Reshaping a minibinder against a bacterial Ig-like domain

The starting design is a 79-residue helical minibinder that lays its second and third helices across strands and loops of its target, a bacterial Ig-like domain-containing protein from Bacilli. All structures and binding effects described here are computed, not measured.

Target sequence: MTVKESSISTTGLTVIFENNSDEQGVYSEDFLLEEEVEGNWYEVPTIVDEYGFAEPGYELPPSKTEEFTVDWESLYGNLDSGNYRIIKSMANVREPGDYDDYYLAAQFTIE

Starting design: MKLLSLEEMEKEISETFDKYPSFSEQLKGMMKKRLKRALEEVAEHAEEVAESSEHAKEIPMEYFERMMRRIERWLEKNQ

This is the structural model for those sequences.
């Protein structure tokens, strides 16, 4: 997963997923933000509670590239300048009940 | 690195929200509770890294200041 640099704003960005495997990927709208403060990574807290956002799994087929746009303004407001990373989960599904979950991270800077 | 206790941060949060009477006390209460929970989680992580259990759950001042600046900006925009 990488960040589309031209998309970076204080309220959102677009991530790019590349599935270079022969397995079906699945991801969701869920994400986490972390910020770097004095050489350490800390969770960025939401301003309001997140409600009812679970749901549609997005497919990432074998050998495909997909873009996903994240808008965090409603949960976080406007981010300050700084160094951040966005974290998303991905599942690779081989067959029903046979899948692996893992986290993807991408760093970005708000100037 | 200068550190703040959870108690110091809760006081500052409460004083900040008191500057915005246009928001209901119920909404402000929900926001403060969420922020307190998030800060407790951050303090827990910092305590594990610092190898000290004697710290009163402390957080870097720069982190807290960045959080409060973001929250105040949101309150100003939405009042």
């Amino acid at each position: 997963m990488t960040v589309k640099e031209s998309s970076i704003s204080t309220t959102g960005l677009t991530v790019i997923f590349e599935n270079n495997s022969d397995e079906q990927g699945v991801y969701s709208e869920d994400f986490l933000l972390e910020e770097e403060v004095e050489g350490n990574w800390y969770e960025v807290p939401t301003i309001v509670d997140e409600y009812g956002f679970a749901e549609p799994g997005y497919e990432l087929p074998p050998s495909k590239t997909e873009e996903f746009t994240v808008d965090w303004e409603s949960l976080y407001g406007n981010l300050d300048s700084g160094n951040y990373r966005i974290i998303k989960s991905m599942a690779n599904v081989r067959e029903p009940g046979d899948y692996d979950d893992y986290y993807l991270a991408a760093q970005f800077t708000i100037e | 690195m200068k550190l703040l206790s959870l108690e110091e941060m809760e006081k500052e949060i409460s004083e900040t929200f008191d500057k915005y009477p246009s928001f209901s006390e119920q909404l402000k209460g929900m926001m403060k509770k969420r922020l307190k929970r998030a800060l407790e989680e951050v303090a827990e992580h910092a305590e594990e890294v610092a190898e000290s259990s004697e710290h009163a759950k402390e957080i870097p001042m720069e982190y807290f200041e960045r959080m409060m600046r973001r929250i105040e900006r949101w309150l100003e925009k939405n009042q």

From helix 2, the binder's R34 reaches the target's T46, V48 and D49. From helix 3, Y63, M67 and W74 rest on the target's Y42, P45 and I47, while R66, R69, R73 and K77 pair with acidic side chains. Every mutation is in the binder, and each mutant is built on the best design so far.

The first mutant combines E41T, P60N, R73Q and W74V. Originally, E41 sits near the target's like-charged E43, P60 touches its Y42, R73 binds its D80 and N78 backbone, and W74 covers its I47. Swap in these four and the binder is predicted to end up much weaker. No reliable pose emerges. Losing a salt bridge and a large nonpolar surface together may be responsible.

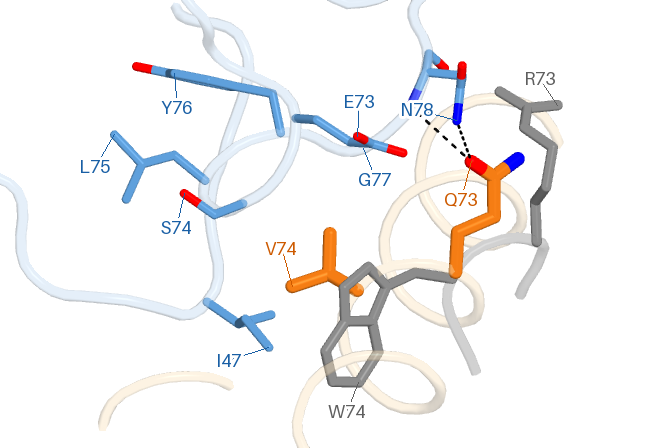
W74V and R73Q near the target's I47 and N78, with old side chains gray, new ones orange and target residues blue. These views use one predicted model apiece and draw its polar contacts as dashes; the description keeps to bonds found in a majority of the models.

Next come R34Q, Y63F, R70I and R73N. The three arginines hydrogen-bond to the target's backbone, R34 and R73 also form salt bridges, and Y63 lies against the target's Y42 while bonding to its E43 backbone. Predicted binding after these mutations is far worse than that of the starting design. The binder has no well-defined placement, plausibly because so many polar anchors disappear at once.

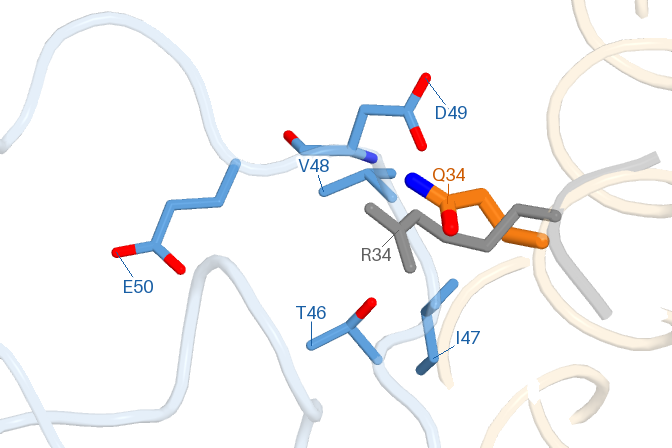
R34Q, overlaid on the earlier pose, beside the target's T46, V48 and D49.

The third mutant carries E12I, M30R, V42T and E76K. Of the original residues, only V42 has a steady contact, with the target's Y42. For this binder, the modelled association is favored over the starting design, and all four mutations are carried forward. T42 keeps the tyrosine contact and R30 reaches the target's V48, while I12 and K76 make no lasting contact. The binder's R34 gains a salt bridge to the target's E43 and, along with A38, touches its P45. Added positive charge may suit this acidic surface, though no single mutation can be credited.

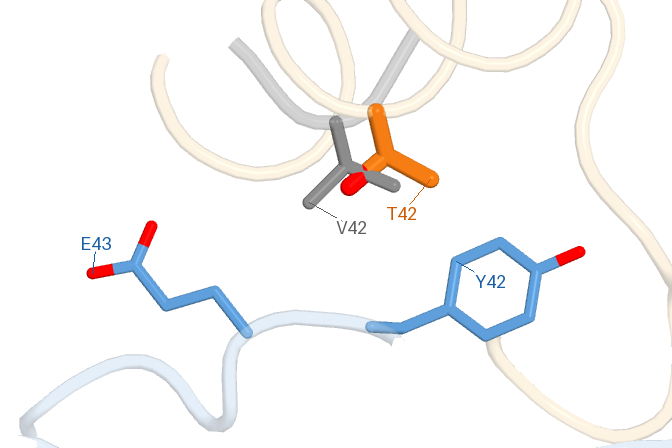
V42T beside the target's Y42 and E43.

M31F and R73T alter a methionine touching the target's V48 and the arginine paired with its D80. If both were made, binding would probably be severely compromised. The model finds no convincing pose. A rigid ring may fit poorly where methionine can flex, and threonine cannot replace arginine's charge or reach.

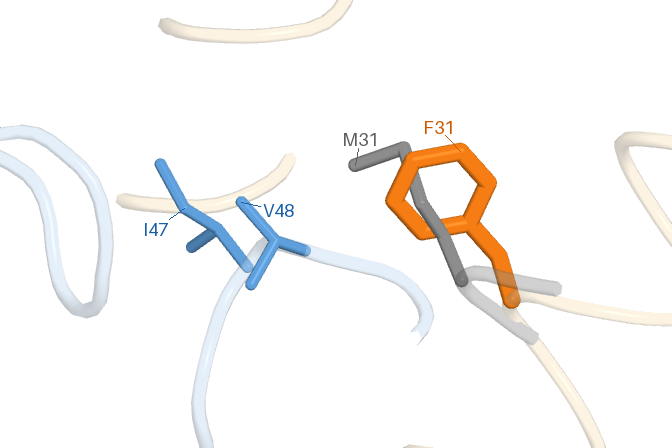
M31F beside the target's I47 and V48.

Another pair is R66E and R73A. R66 forms a salt bridge with the target's E35 and hydrogen bonds with its Y84 and S81 backbone, while R73 holds its D80 and N78. Swap in this pair and the expected result is a much weaker binder, without a settled pose. Glutamate at 66 would face another acid. Every mutant lacking R73 has also fared badly, which suggests that it matters, although it never changes alone.

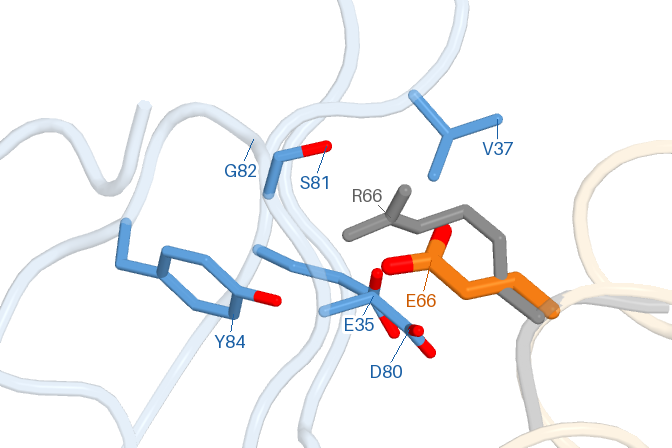
R66E, overlaid on the earlier pose, near the target's E35, S81 and Y84.

The sixth mutant has M1Q, H45P, E62P and R69E. M1 and H45 only graze the target's E38 and W41, E62 lies on its V37 near E38, and R69 pairs with its D80. Computed binding after these mutations is far worse than that of the best design so far. No dependable pose remains. Two prolines could disrupt both interface helices, and the new glutamate could repel the target's D80.

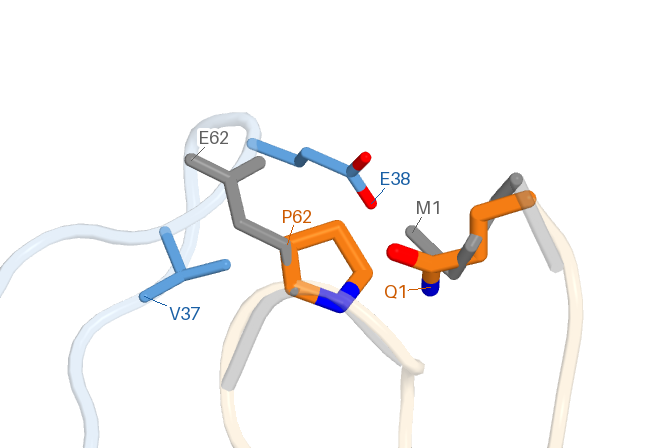
E62P and M1Q, overlaid on the earlier pose, near the target's V37 and E38.

M1Q and R66E return alongside R37N and R69Y. Beside M1's glancing contact, these positions supply salt bridges from R37, R66 and R69 to the target's D49, E35 and D80, respectively. For this binder, the predicted association is strongly disfavored relative to the best design so far. Its placement is uncertain, as might follow from removing three positive charges opposite an acidic surface.

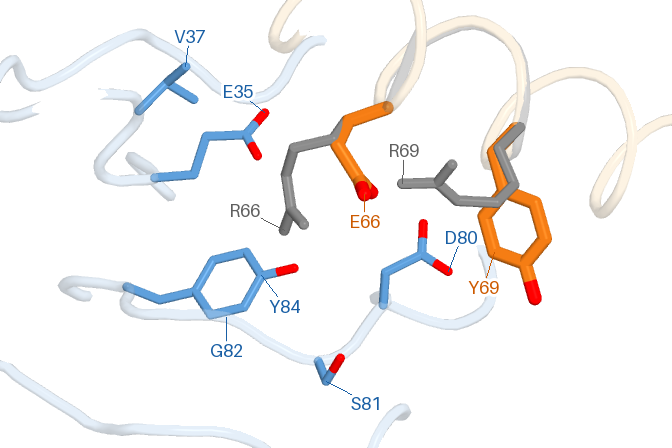
R66E and R69Y, overlaid on the earlier pose, near the target's E35 and D80.

The eighth mutant pairs A43V with E62K. A43 has no steady contact, while E62 touches the target's V37 and lies close to its negatively charged E38. If these mutations were made, binding would probably be improved, so both are kept. V43 stays off the interface, but K62 forms a salt bridge with the target's E38. Turning repulsion into attraction is the likeliest explanation, though other contacts shift too. The binder's R30 takes over from R37 in pairing with the target's D49, R34 leaves the target's E43 and P45, and the binder's L35 and V49 settle on the target's P45 and N40.

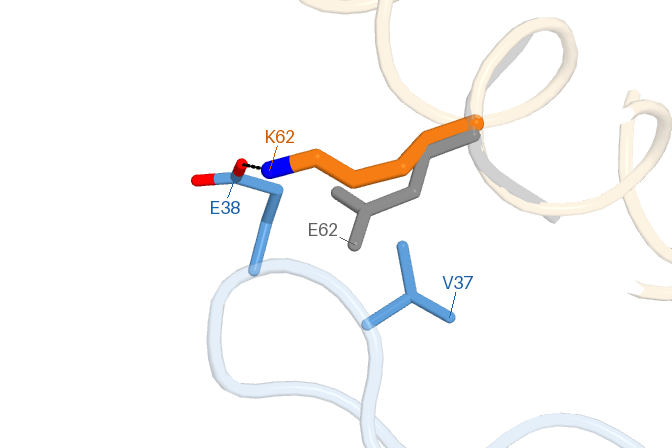
E62K beside the target's V37 and E38.

R30E, L35N, V49I and K62R change residues that now contact the target's D49, P45, N40 and E38, respectively. Swap them in and the binder is predicted to be much weaker. It adopts no trustworthy pose. V49I and K62R are conservative, so suspicion falls more on placing an acid opposite the target's D49 and a polar amide against its P45.

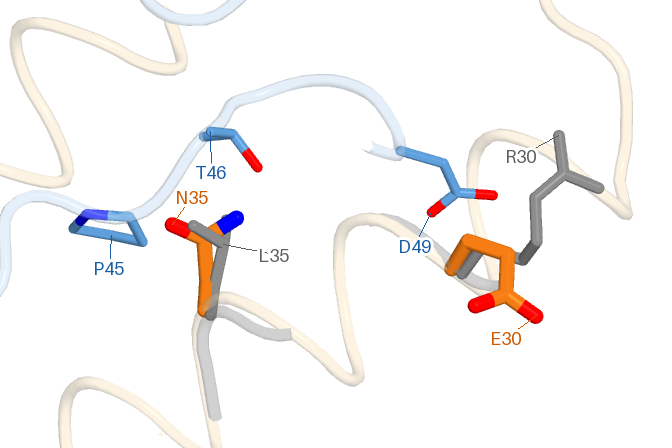
R30E and L35N, overlaid on the earlier pose, near the target's D49 and P45.

The tenth mutant introduces E41D and E58R. E41 is still near the target's E43, and E58 has no lasting partner. Modelled binding after these mutations is better than that of the best design so far, and both are retained. R58 lies against the target's E38 and forms a salt bridge with it, while the binder's I59 gains contact with the target's V37. D41 remains near the same acid as before, so the new charge pair is the more plausible source of the gain.

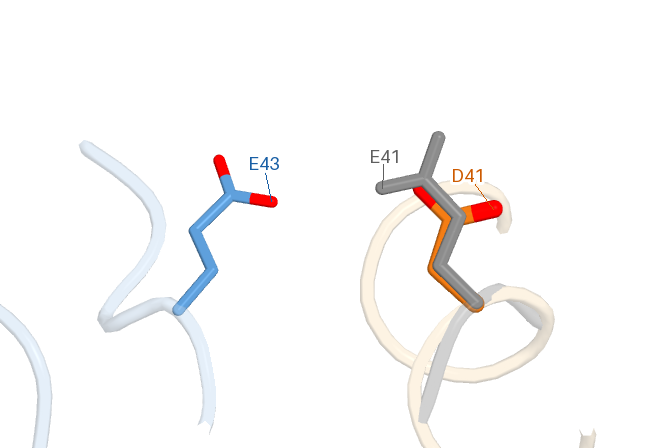
E41D beside the target's E43.

L35Q and H45D alter two helix 2 residues, which rest on the target's P45 and Y42, respectively. For the binder carrying them, the computed association is strongly disfavored relative to the best design so far. No clear pose is found. Either a lost nonpolar contact or an added negative charge could be responsible, and this mutant alone cannot distinguish them.

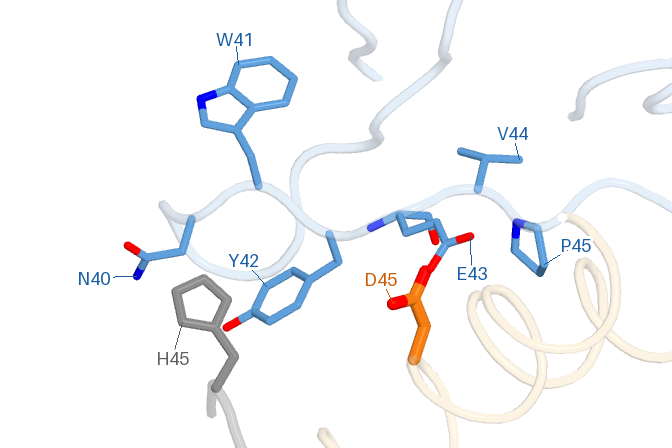
H45D, overlaid on the earlier pose, near the target's W41 and Y42.

H45D is then paired with I71V, changing the histidine against the target's Y42 and an isoleucine against its I47. If these mutations were made, binding would probably be about the same, and neither is adopted. Both new residues keep their partners, although the binder's I59 loses contact with the target's V37. Aspartate thus seems tolerable at 45, which points toward L35Q in the preceding mutant.

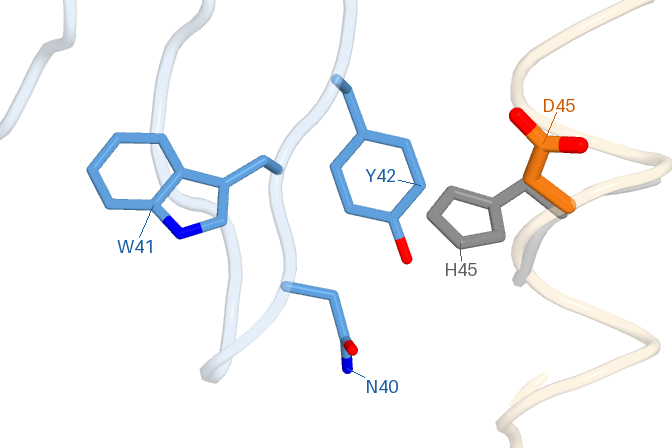
H45D near the target's N40, W41 and Y42.

Combining L35Q with I71V changes the side chains on the target's P45 and I47. Swap in these two and the predicted binder is far weaker, with no reliable pose. Because H45D and I71V are tolerated together, L35Q is the likely cause in both mutants that contain it. Proline's ring offers a nonpolar surface that suits leucine but gives glutamine's amide nothing to bond with.

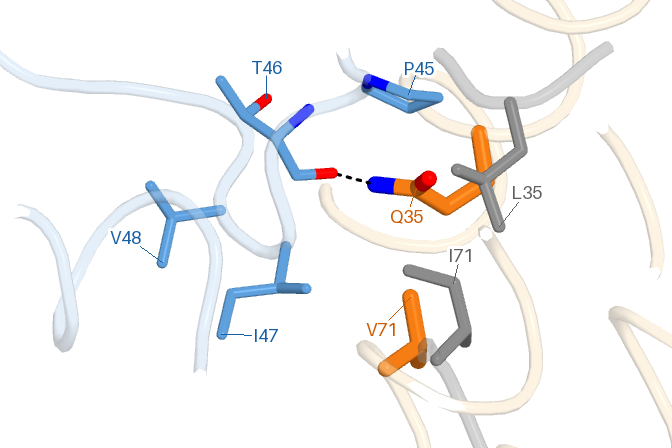
L35Q and I71V near the target's P45 and I47.

The next mutant has R30I, A38E, T42K and I59L. R30 pairs with the target's D49, A38 touches its P45, and T42 and I59 rest on its Y42, with I59 also reaching its V37 and E38. Predicted binding after these mutations is far worse than that of the best design so far. The binder moves to a different pose, where I30 touches the target's L32, the new E38 lies on its Y99 near D100 and D101, and K42 pairs with its D100 but approaches its like-charged R94. L59 has no steady contact. Long, charged side chains at 38 and 42 may not fit the original site.

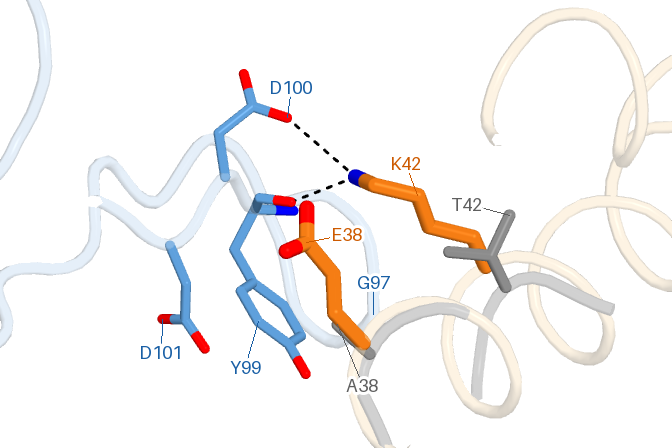
A38E and T42K near the target's Y99, D100 and D101, with the earlier binder superimposed.

L35N and H45N revisit the binder's contacts with the target's P45 and Y42. For this mutant, the association is expected to be strongly disfavored relative to the best design so far. The pose is unresolved. Since position 45 accepts the similarly sized aspartate, the polar replacement of L35 is again the stronger suspect.

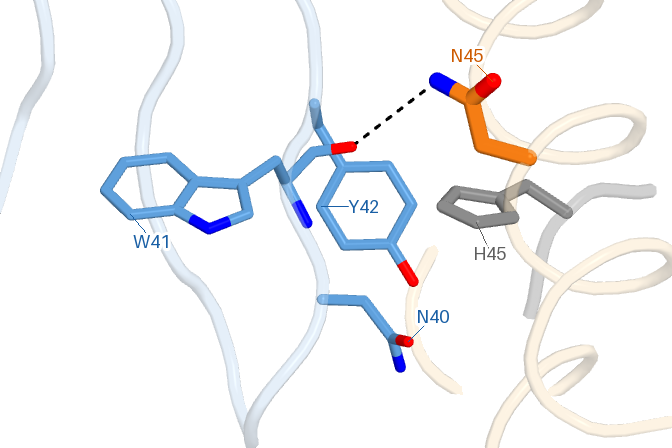
H45N near the target's N40, W41 and Y42.

Y63R and R70M change two helix 3 residues. Y63 touches the target's Y42 and bonds to its E43 backbone, while R70 bonds to its backbone at P45 and Y76. If both were made, binding would probably be badly compromised. No credible pose appears. Methionine cannot donate arginine's hydrogen bonds, and arginine may replace aromatic packing poorly, so merely preserving net charge seems insufficient.

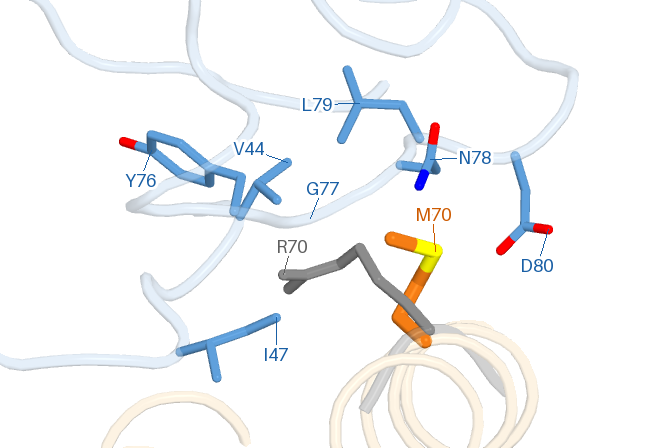
R70M, overlaid on the earlier pose, near the target's V44, Y76 and L79.

The best design overall is the tenth mutant, which accumulates E12I, M30R, E41D, V42T, A43V, E58R, E62K and E76K. It has a confidently modelled interface and is predicted to bind far better than the starting design.

Final design: MKLLSLEEMEKIISETFDKYPSFSEQLKGRMKKRLKRALEDTVEHAEEVAESSEHAKRIPMKYFERMMRRIERWLKKNQ

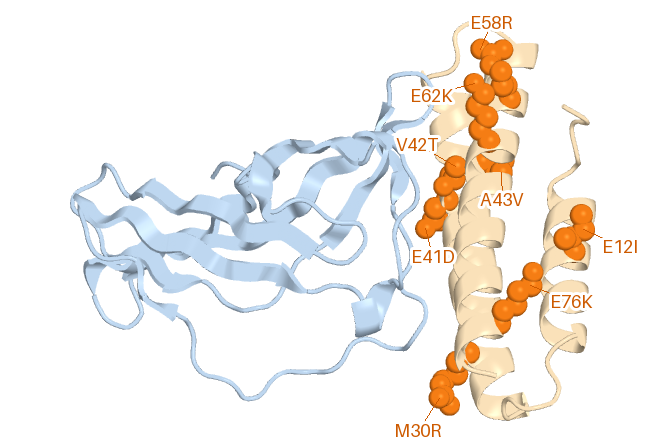
The final complex, with the target pale blue, the binder pale orange and side chains that differ from the start as orange spheres.

The predictions favor a binder with a nonpolar center bordered by positive charges. Leucine at binder position 35, against the target's P45, has the clearest support. Around it, the favored design keeps small residues at 38 and 42, I59 and Y63 on the target's Y42, M67 on its P45, and M31, I71 and W74 on its I47.

At the border, the predictions favor basic side chains at binder positions 30 and 34 for the target's D49, 58 and 62 for its E38, 66 for its E35, 73 for its D80 and 77 for its E73, with R70 bonding to the target's backbone. Positions 45 and 71 appear to allow some variation. The changes to avoid, mostly inferred from combined mutations, are polar amides at 35, long charged residues at 38 and 42, prolines within the interface helices, and removing or reversing the charges of the anchoring arginines.